# Side-chain replacements in a minibinder for a YabP/YqfC family protein

The target is a YabP/YqfC family sporulation protein from Bacillota.

Target sequence: MPRDVALGESIITLTGKREMMVENYKGIVEYDENKLKIKTKHGFVELEGNKFLITYLTDDEIKVTGHIQHIKLENLI

Starting minibinder sequence: MEEFFAESRAELAPLFSRMSPSYQRIYRNFFRRNEERAPSFSPEEQEEFKRSMKAFKRMLKKAVKEEEEEAENN

The predicted pose of the binder on its target:
């Protein structure tokens, strides 16, 4: 098991500018076509852009597609 | 897929008025965006989405319960 998962840390994977996967997310704070804000254990991940779509969700994983213009990390991990 | 969305909305309907305004927006956007793309789902995508909807329902129910518990303990 990766150390980050064992300690409850979130893993954020970006594939180009069109996809993000967040592992160990804690909740969704905001979601529309232009903005996605996801709560993590130690802060938030915020995407700004357009055409955001949550395409896949489990209890601890969330995948978003769209056109990512900015990524903001608040209260870092 | 229309029946699946209708059933899912019916399941969550009693919860809607208990959601915060933020969660009401999340709920509406999740349904709207996926209802728009659902006609193009392959059979495989339909099954994956049904699993994702189940997880989404669990997240919403947990979020409402947690918000209510916080209000009681404030």
């Amino acid at each position: 098991m990766p150390r980050d998962v064992a300690l409850g840390e979130s893993i954020i994977t970006l594939t180009g500018k069109r996809e993000m996967m967040v592992e160990n997310y804690k909740g969704i704070v905001e979601y529309d076509e232009n903005k996605l804000k996801i709560k993590t254990k130690h802060g938030f991940v915020e995407l700004e852009g357009n055409k955001f779509l949550i395409t896949y969700l489990t209890d601890d994983e969330i995948k978003v597609t769209g056109h990512i213009q900015h990524i903001k990390l608040e209260n870092l991990i | 897929m229309e029946e699946f969305f209708a059933e899912s909305r019916a399941e969550l309907a009693p919860l809607f008025s208990r959601m915060s305004p933020s969660y009401q927006r999340i709920y509406r956007n999740f349904f709207r965006r996926n209802e728009e793309r659902a006609p193009s789902f392959s059979p495989e995508e339909q099954e994956e989405f049904k699993r994702s909807m189940k997880a989404f329902k669990r997240m919403l129910k947990k979020a409402v319960k947690e918000e209510e518990e916080e209000a009681e303990n404030n």

All structures and changes in binding described here are computational predictions, and none has been confirmed by measurement.

## 1. A55L

Prediction places A55L far below the current lead, the starting design. A55, in the binder's third helix, lies against target L57 and T58. With leucine there, no reliable bound arrangement emerges, so no new contacts can be described. The space probably fits a methyl group but little more. Alanine is retained.

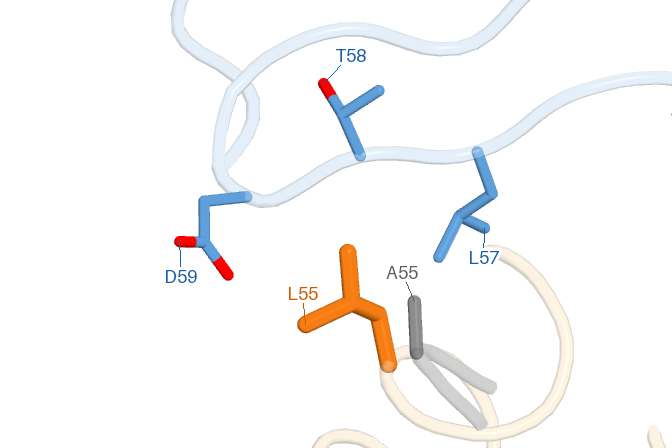
A55L beside target L57, T58 and D59, with the old side chain in gray, the new one in orange and target residues in blue. Dashes in these pictures mark polar contacts in a single prediction; only those that persist from model to model count as bonds in the text.

## 2. R32K

The predicted interface with R32K is about as good as that of the current lead. Binder R32, in helix 2, forms a salt bridge with target E33, whereas lysine keeps the charge but finds no lasting partner. This ion pair seems to contribute little, and the lead is unchanged.

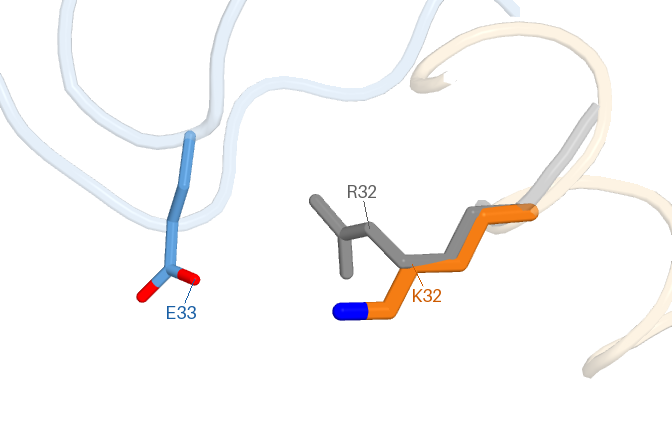
R32K shown with target E33.

## 3. E48Q

With E48Q, predicted binding stays roughly where it is. Glutamate and glutamine at this position in binder helix 3 both rest against target Y56. They are alike in shape, which suggests that the contact does not depend on negative charge. E48 remains.

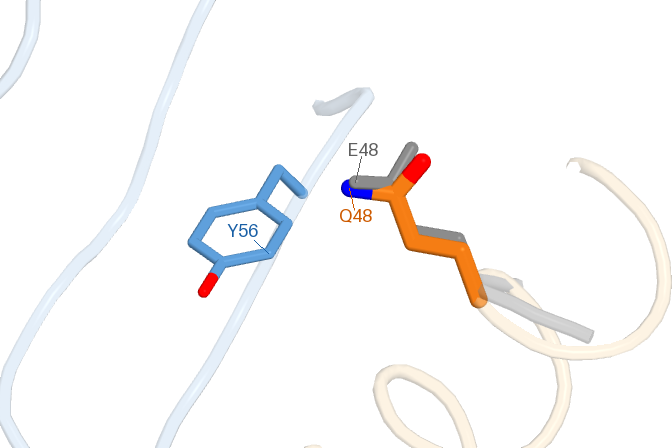
E48Q shown with target Y56.

## 4. S52Q

Modelling puts S52Q about level with the current lead. Binder S52, in helix 3, touches target L57 and hydrogen-bonds to its backbone. The longer glutamine bonds to the backbone of target T55 instead and lies against Y56 and L57, while binder R37 loses contact with T55. One backbone bond is traded for another, apparently without net benefit, and serine stays.

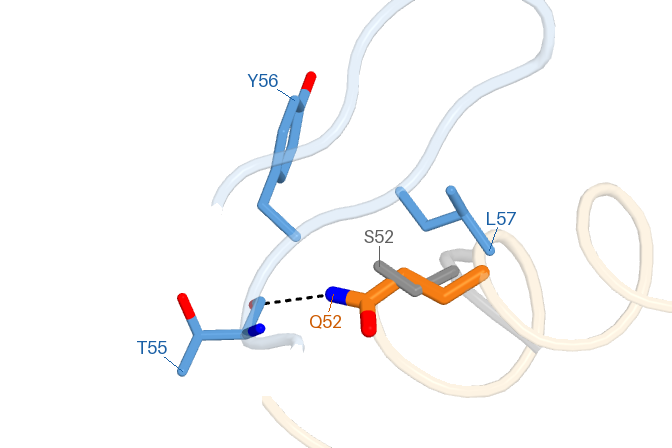
S52Q shown with target T55, Y56 and L57.

## 5. R33L

The interface computed for R33L is likely better than that of the current lead. In binder helix 2, R33 contacts target E33 and L53 and hydrogen-bonds to the backbone of F52. Leucine gives up that bond and settles against target Y31, D32 and E33, and binder R37 again leaves target T55. A compact nonpolar group beside the tyrosine ring plausibly outweighs a bond made by a long, flexible side chain. This mutant becomes the current lead.

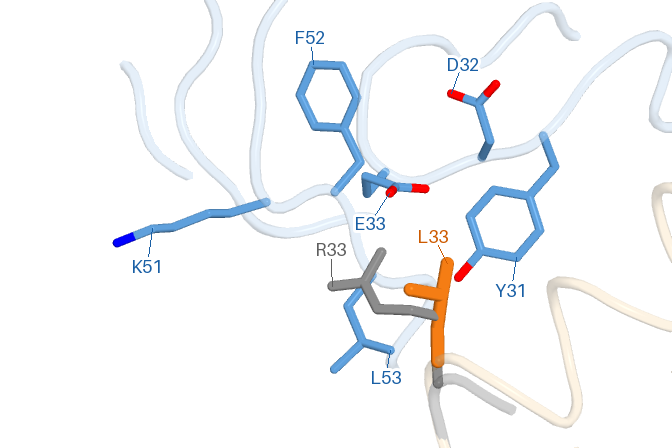
R33L shown with target Y31, D32, E33, K51, F52 and L53.

## 6. A55N

Predicted binding goes down with A55N. Asparagine keeps alanine's contacts with target L57 and T58 and adds a hydrogen bond to the L57 backbone, so the contacts alone do not explain the decline. Together with the leucine result, it suggests a site too tight for larger side chains. The replacement is dropped.

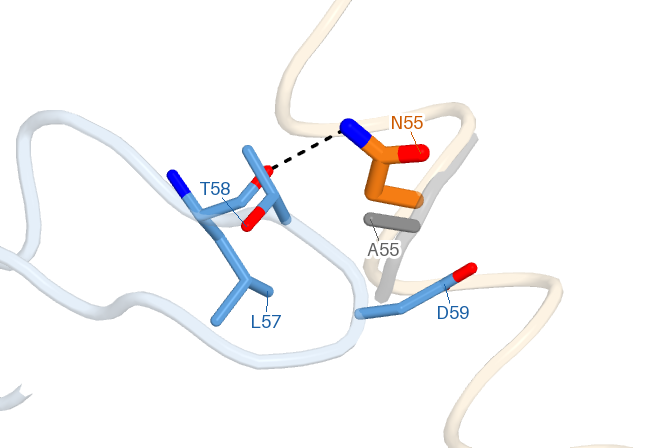
A55N shown with target L57, T58 and D59.

## 7. L33V

Prediction ranks L33V far beneath the current lead. Where leucine covers target Y31, D32 and E33, valine meets only L53, and the salt bridge from binder R32 to target E33 disappears. Valine is shorter and branches next to the backbone, which suits a helix poorly. Nonpolar character alone therefore seems insufficient, and L33 is kept.

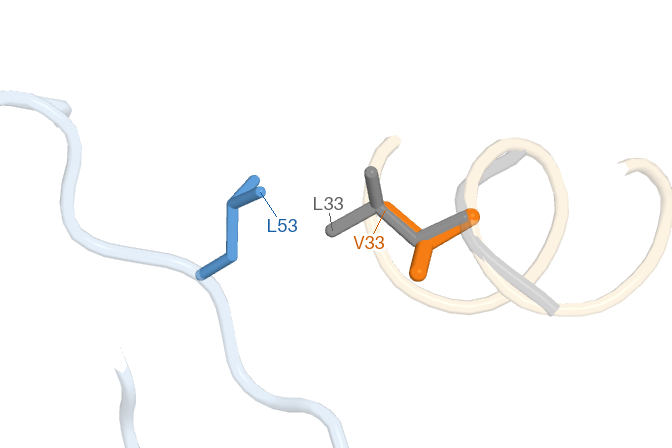
L33V shown with target L53, with the old binder superimposed on the new pose.

## 8. N29W

For N29W, the modelled interface is much worse than that of the current lead. N29, in binder helix 2, touches target Y31 and D32 and hydrogen-bonds to the Y31 backbone. Tryptophan extends the contact to target E33, but that bond is lost, as is the salt bridge of binder R32. The bulky indole may crowd this stretch of the target. Asparagine stays.

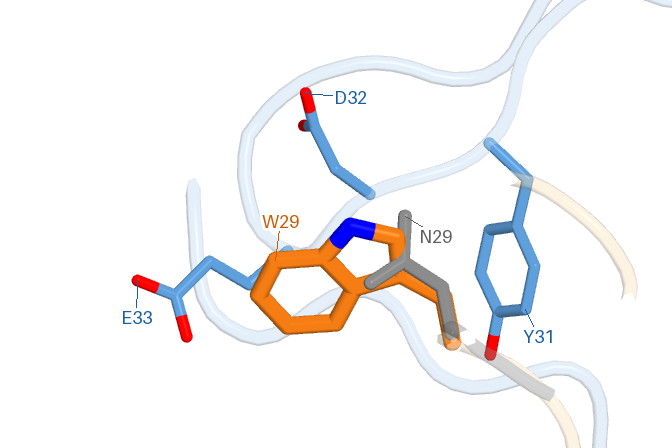
N29W shown with target Y31, D32 and E33.

## 9. L33A

With L33A, binding is predicted to fall. Alanine only grazes target Y31 and L53, in place of leucine's contact with Y31 through E33, and binder R32 loses its salt bridge. A methyl group is probably too short to fill the site. The penalty is smaller than with valine, perhaps because alanine favors a helix. The lead keeps L33.

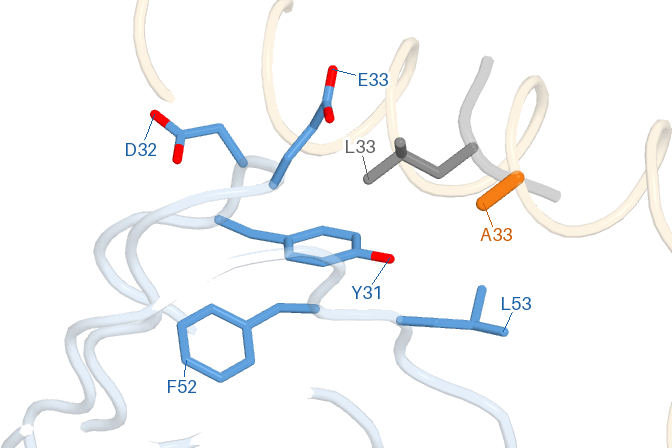
L33A shown with target Y31, D32, E33, F52 and L53.

## 10. N29F

N29F is computed to stand about level with the current lead. Like tryptophan, phenylalanine lies against target Y31, D32 and E33 and forfeits both the backbone bond and binder R32's salt bridge. In addition, binder L33 shifts from target Y31 to L53, and binder F30 leaves target I54.

Because both aromatic mutants lose the same polar contacts, those losses cannot by themselves explain the tryptophan result. Ring size is the likelier difference, with phenylalanine perhaps small enough to be accommodated. N29 is retained.

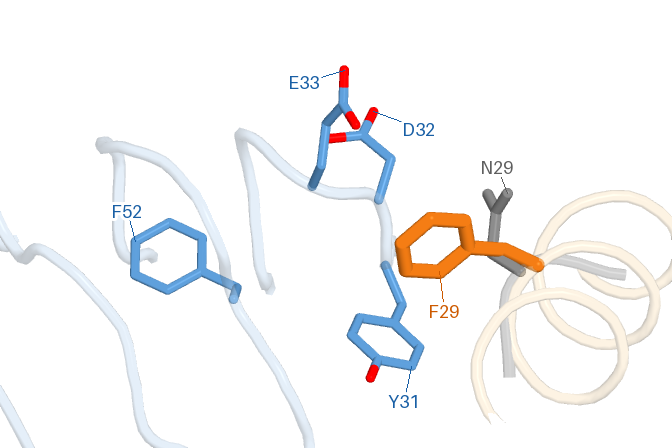
N29F shown with target Y31, D32, E33 and F52.

## 11. R58Y

The predicted interface with R58Y is likely poorer than that of the current lead. R58, in binder helix 3, forms a salt bridge with D59 in a target loop. Tyrosine is uncharged and makes no persistent target contact. This ion pair appears to matter more than the one removed by R32K, and arginine stays.

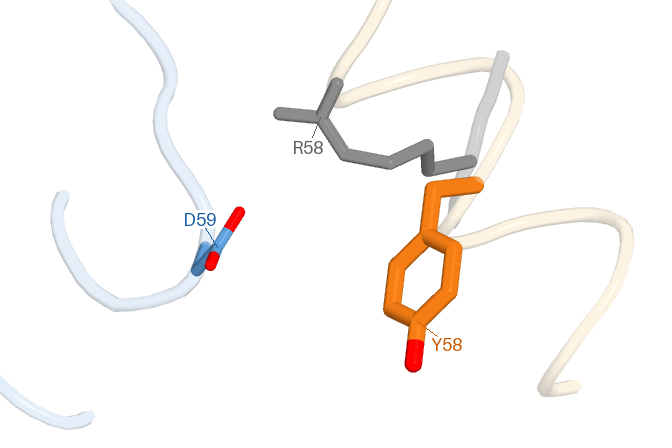
R58Y shown with target D59.

## 12. N34H

Predicted binding goes up with N34H. Asparagine at this position in binder helix 2 only brushes target L53 and I54. Histidine lies against target Y31 and L53 and hydrogen-bonds to the I54 backbone. Its imidazole offers both a flat face for packing and a nitrogen for bonding to a strand, a combination that probably accounts for the gain. The current lead now carries L33 and H34.

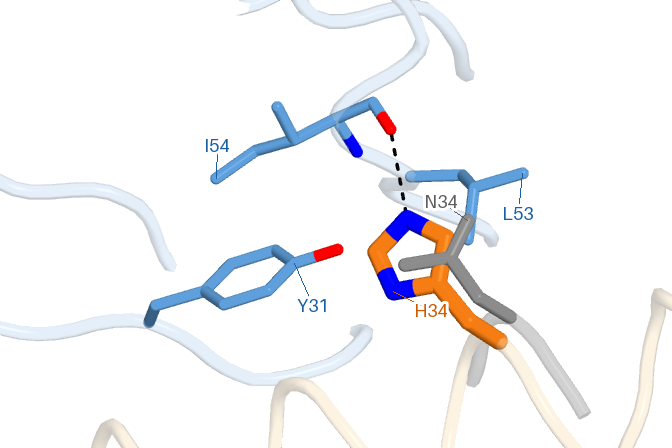
N34H shown with target Y31, L53 and I54.

## 13. A55R

Modelling places A55R well below the current lead, by a large margin. Arginine touches target T58 but loses alanine's contact with L57. Nonpolar, polar and charged replacements have now all fared worse here, which points to size as the common cause. Alanine presumably lets helix 3 approach the target closely, and it is kept.

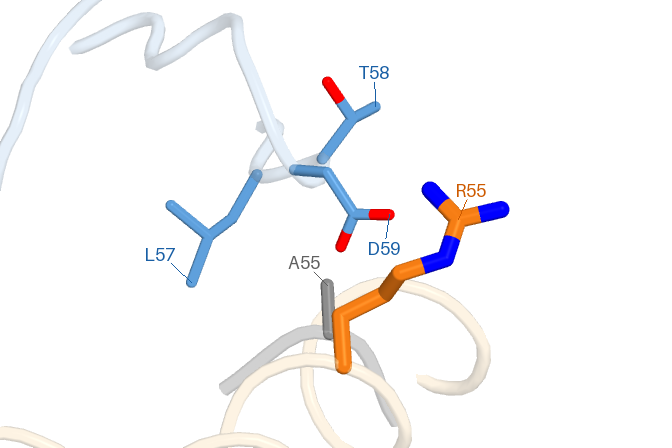
A55R shown with target L57, T58 and D59.

## 14. H34F

The interface expected for H34F is far worse than that of the current lead. Phenylalanine makes only glancing contact with target I54, losing histidine's bond to that backbone and its packing against Y31 and L53. A larger ring with no hydrogen-bonding atoms seems unable to occupy the same site. H34 stays.

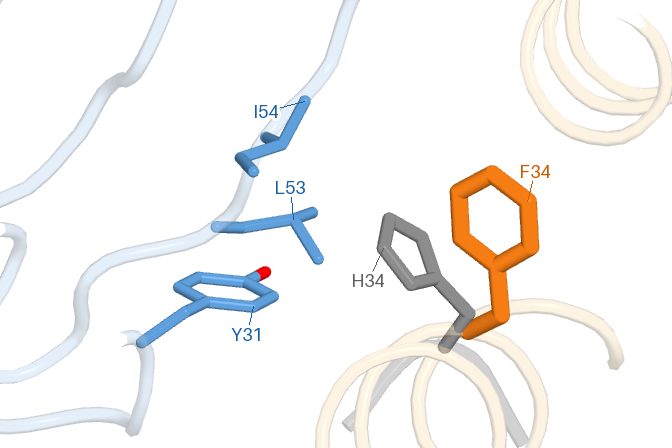
H34F shown with target Y31, L53 and I54.

## 15. S52N and K61R

With S52N and K61R together, predicted binding rises. Binder N52 keeps serine's hydrogen bond to the backbone of target L57, adds another to that of T55, and rests against Y56 and L57. Its amide thus reaches both backbone sites, whereas serine and glutamine each reach one. Binder position 61, also in helix 3, has no stable target contact as either lysine or arginine.

The contacts make S52N the more plausible source of the gain, but neither replacement is tested alone, so the credit cannot be assigned. Both enter the current lead.

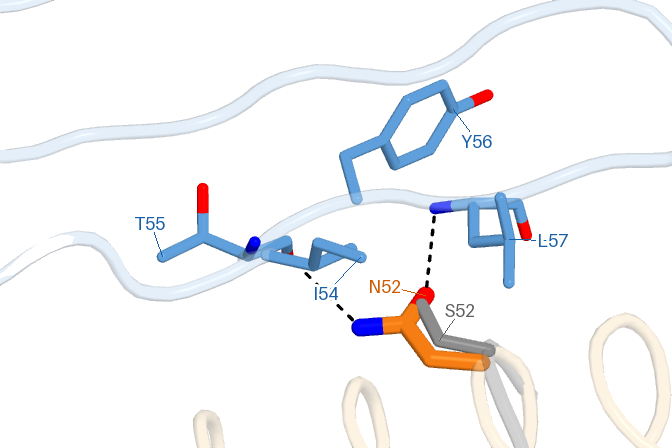
S52N shown with target I54, T55, Y56 and L57.

## 16. E48I

Prediction leaves E48I roughly even with the current lead. Isoleucine gives up glutamate's contact with target Y56 and just skims T55. Since this change, like E48Q, has little effect, binder position 48 appears to be peripheral. Glutamate remains.

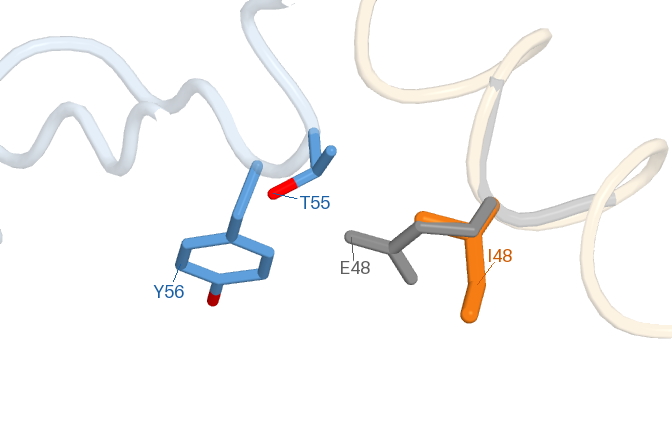
E48I shown with target T55 and Y56.

## 17. F56L

The computed interface for F56L is much poorer than that of the current lead. Phenylalanine and leucine at this position in binder helix 3 both contact target L57, and the mutant even gains a contact between binder F30 and target I54. The contacts therefore do not explain the drop. The ring may cover L57 more fully or help support the binder's own helices. F56 is retained.

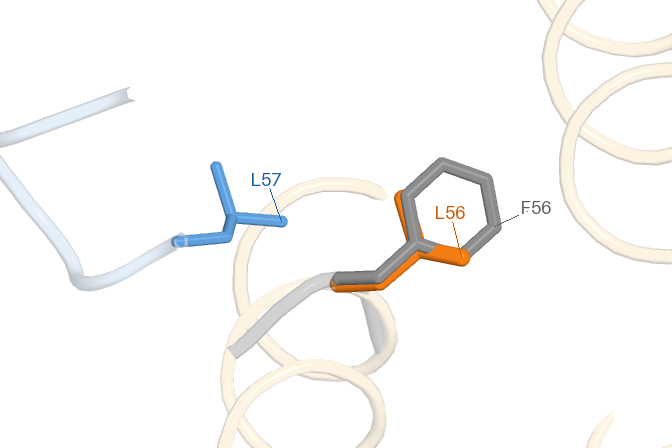
F56L shown with target L57.

## The final design and what the target favors

The best design overall is mutant 15, which carries R33L, N34H, S52N and K61R. It is predicted to bind far better than the starting design, and its interface is modelled with confidence.

Final minibinder sequence: MEEFFAESRAELAPLFSRMSPSYQRIYRNFFRLHEERAPSFSPEEQEEFKRNMKAFKRMLRKAVKEEEEEAENN

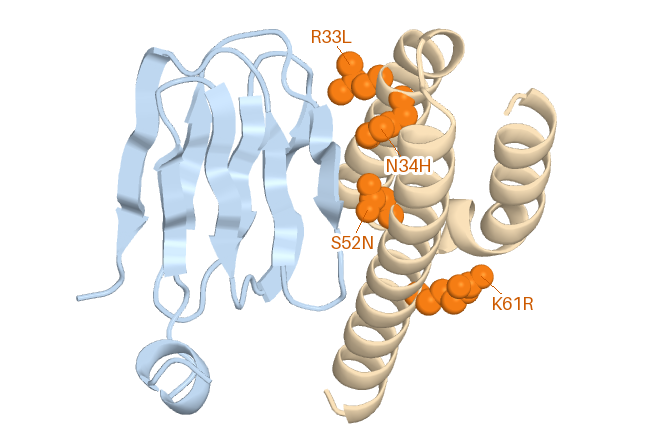
The whole final complex, with the target in pale blue, the binder in pale orange and the side chains that differ from the start as orange spheres.

The predictions favor a binder that covers two stretches of the target, I28 to E33 and L53 to D59, combining close packing with hydrogen bonds to the strand backbones. In binder helix 2, they favor leucine at 33 against target Y31 to E33, and histidine at 34 against Y31 and L53, bonded to the I54 backbone. Binder N29 bonds to the Y31 backbone, although phenylalanine does about as well. Binder I26, F30 and R37, with M59 in helix 3, supply further packing but are not varied here.

In helix 3, the predicted preferences center on target L57, with a small alanine at binder position 55 and an aromatic phenylalanine at 56. Binder R58 provides a positive charge for target D59. Asparagine at binder position 52 bonds to the backbones of target T55 and L57, though its benefit is seen only alongside K61R. Binder positions 32 and 48 tolerate the replacements tried, and R32 pairs with target D32 instead of E33 in the final model.

The changes to avoid in the binder, according to the predictions, are enlarging residue 55, shortening L33, placing tryptophan at 29 or phenylalanine at 34, and exchanging F56 for leucine or R58 for tyrosine.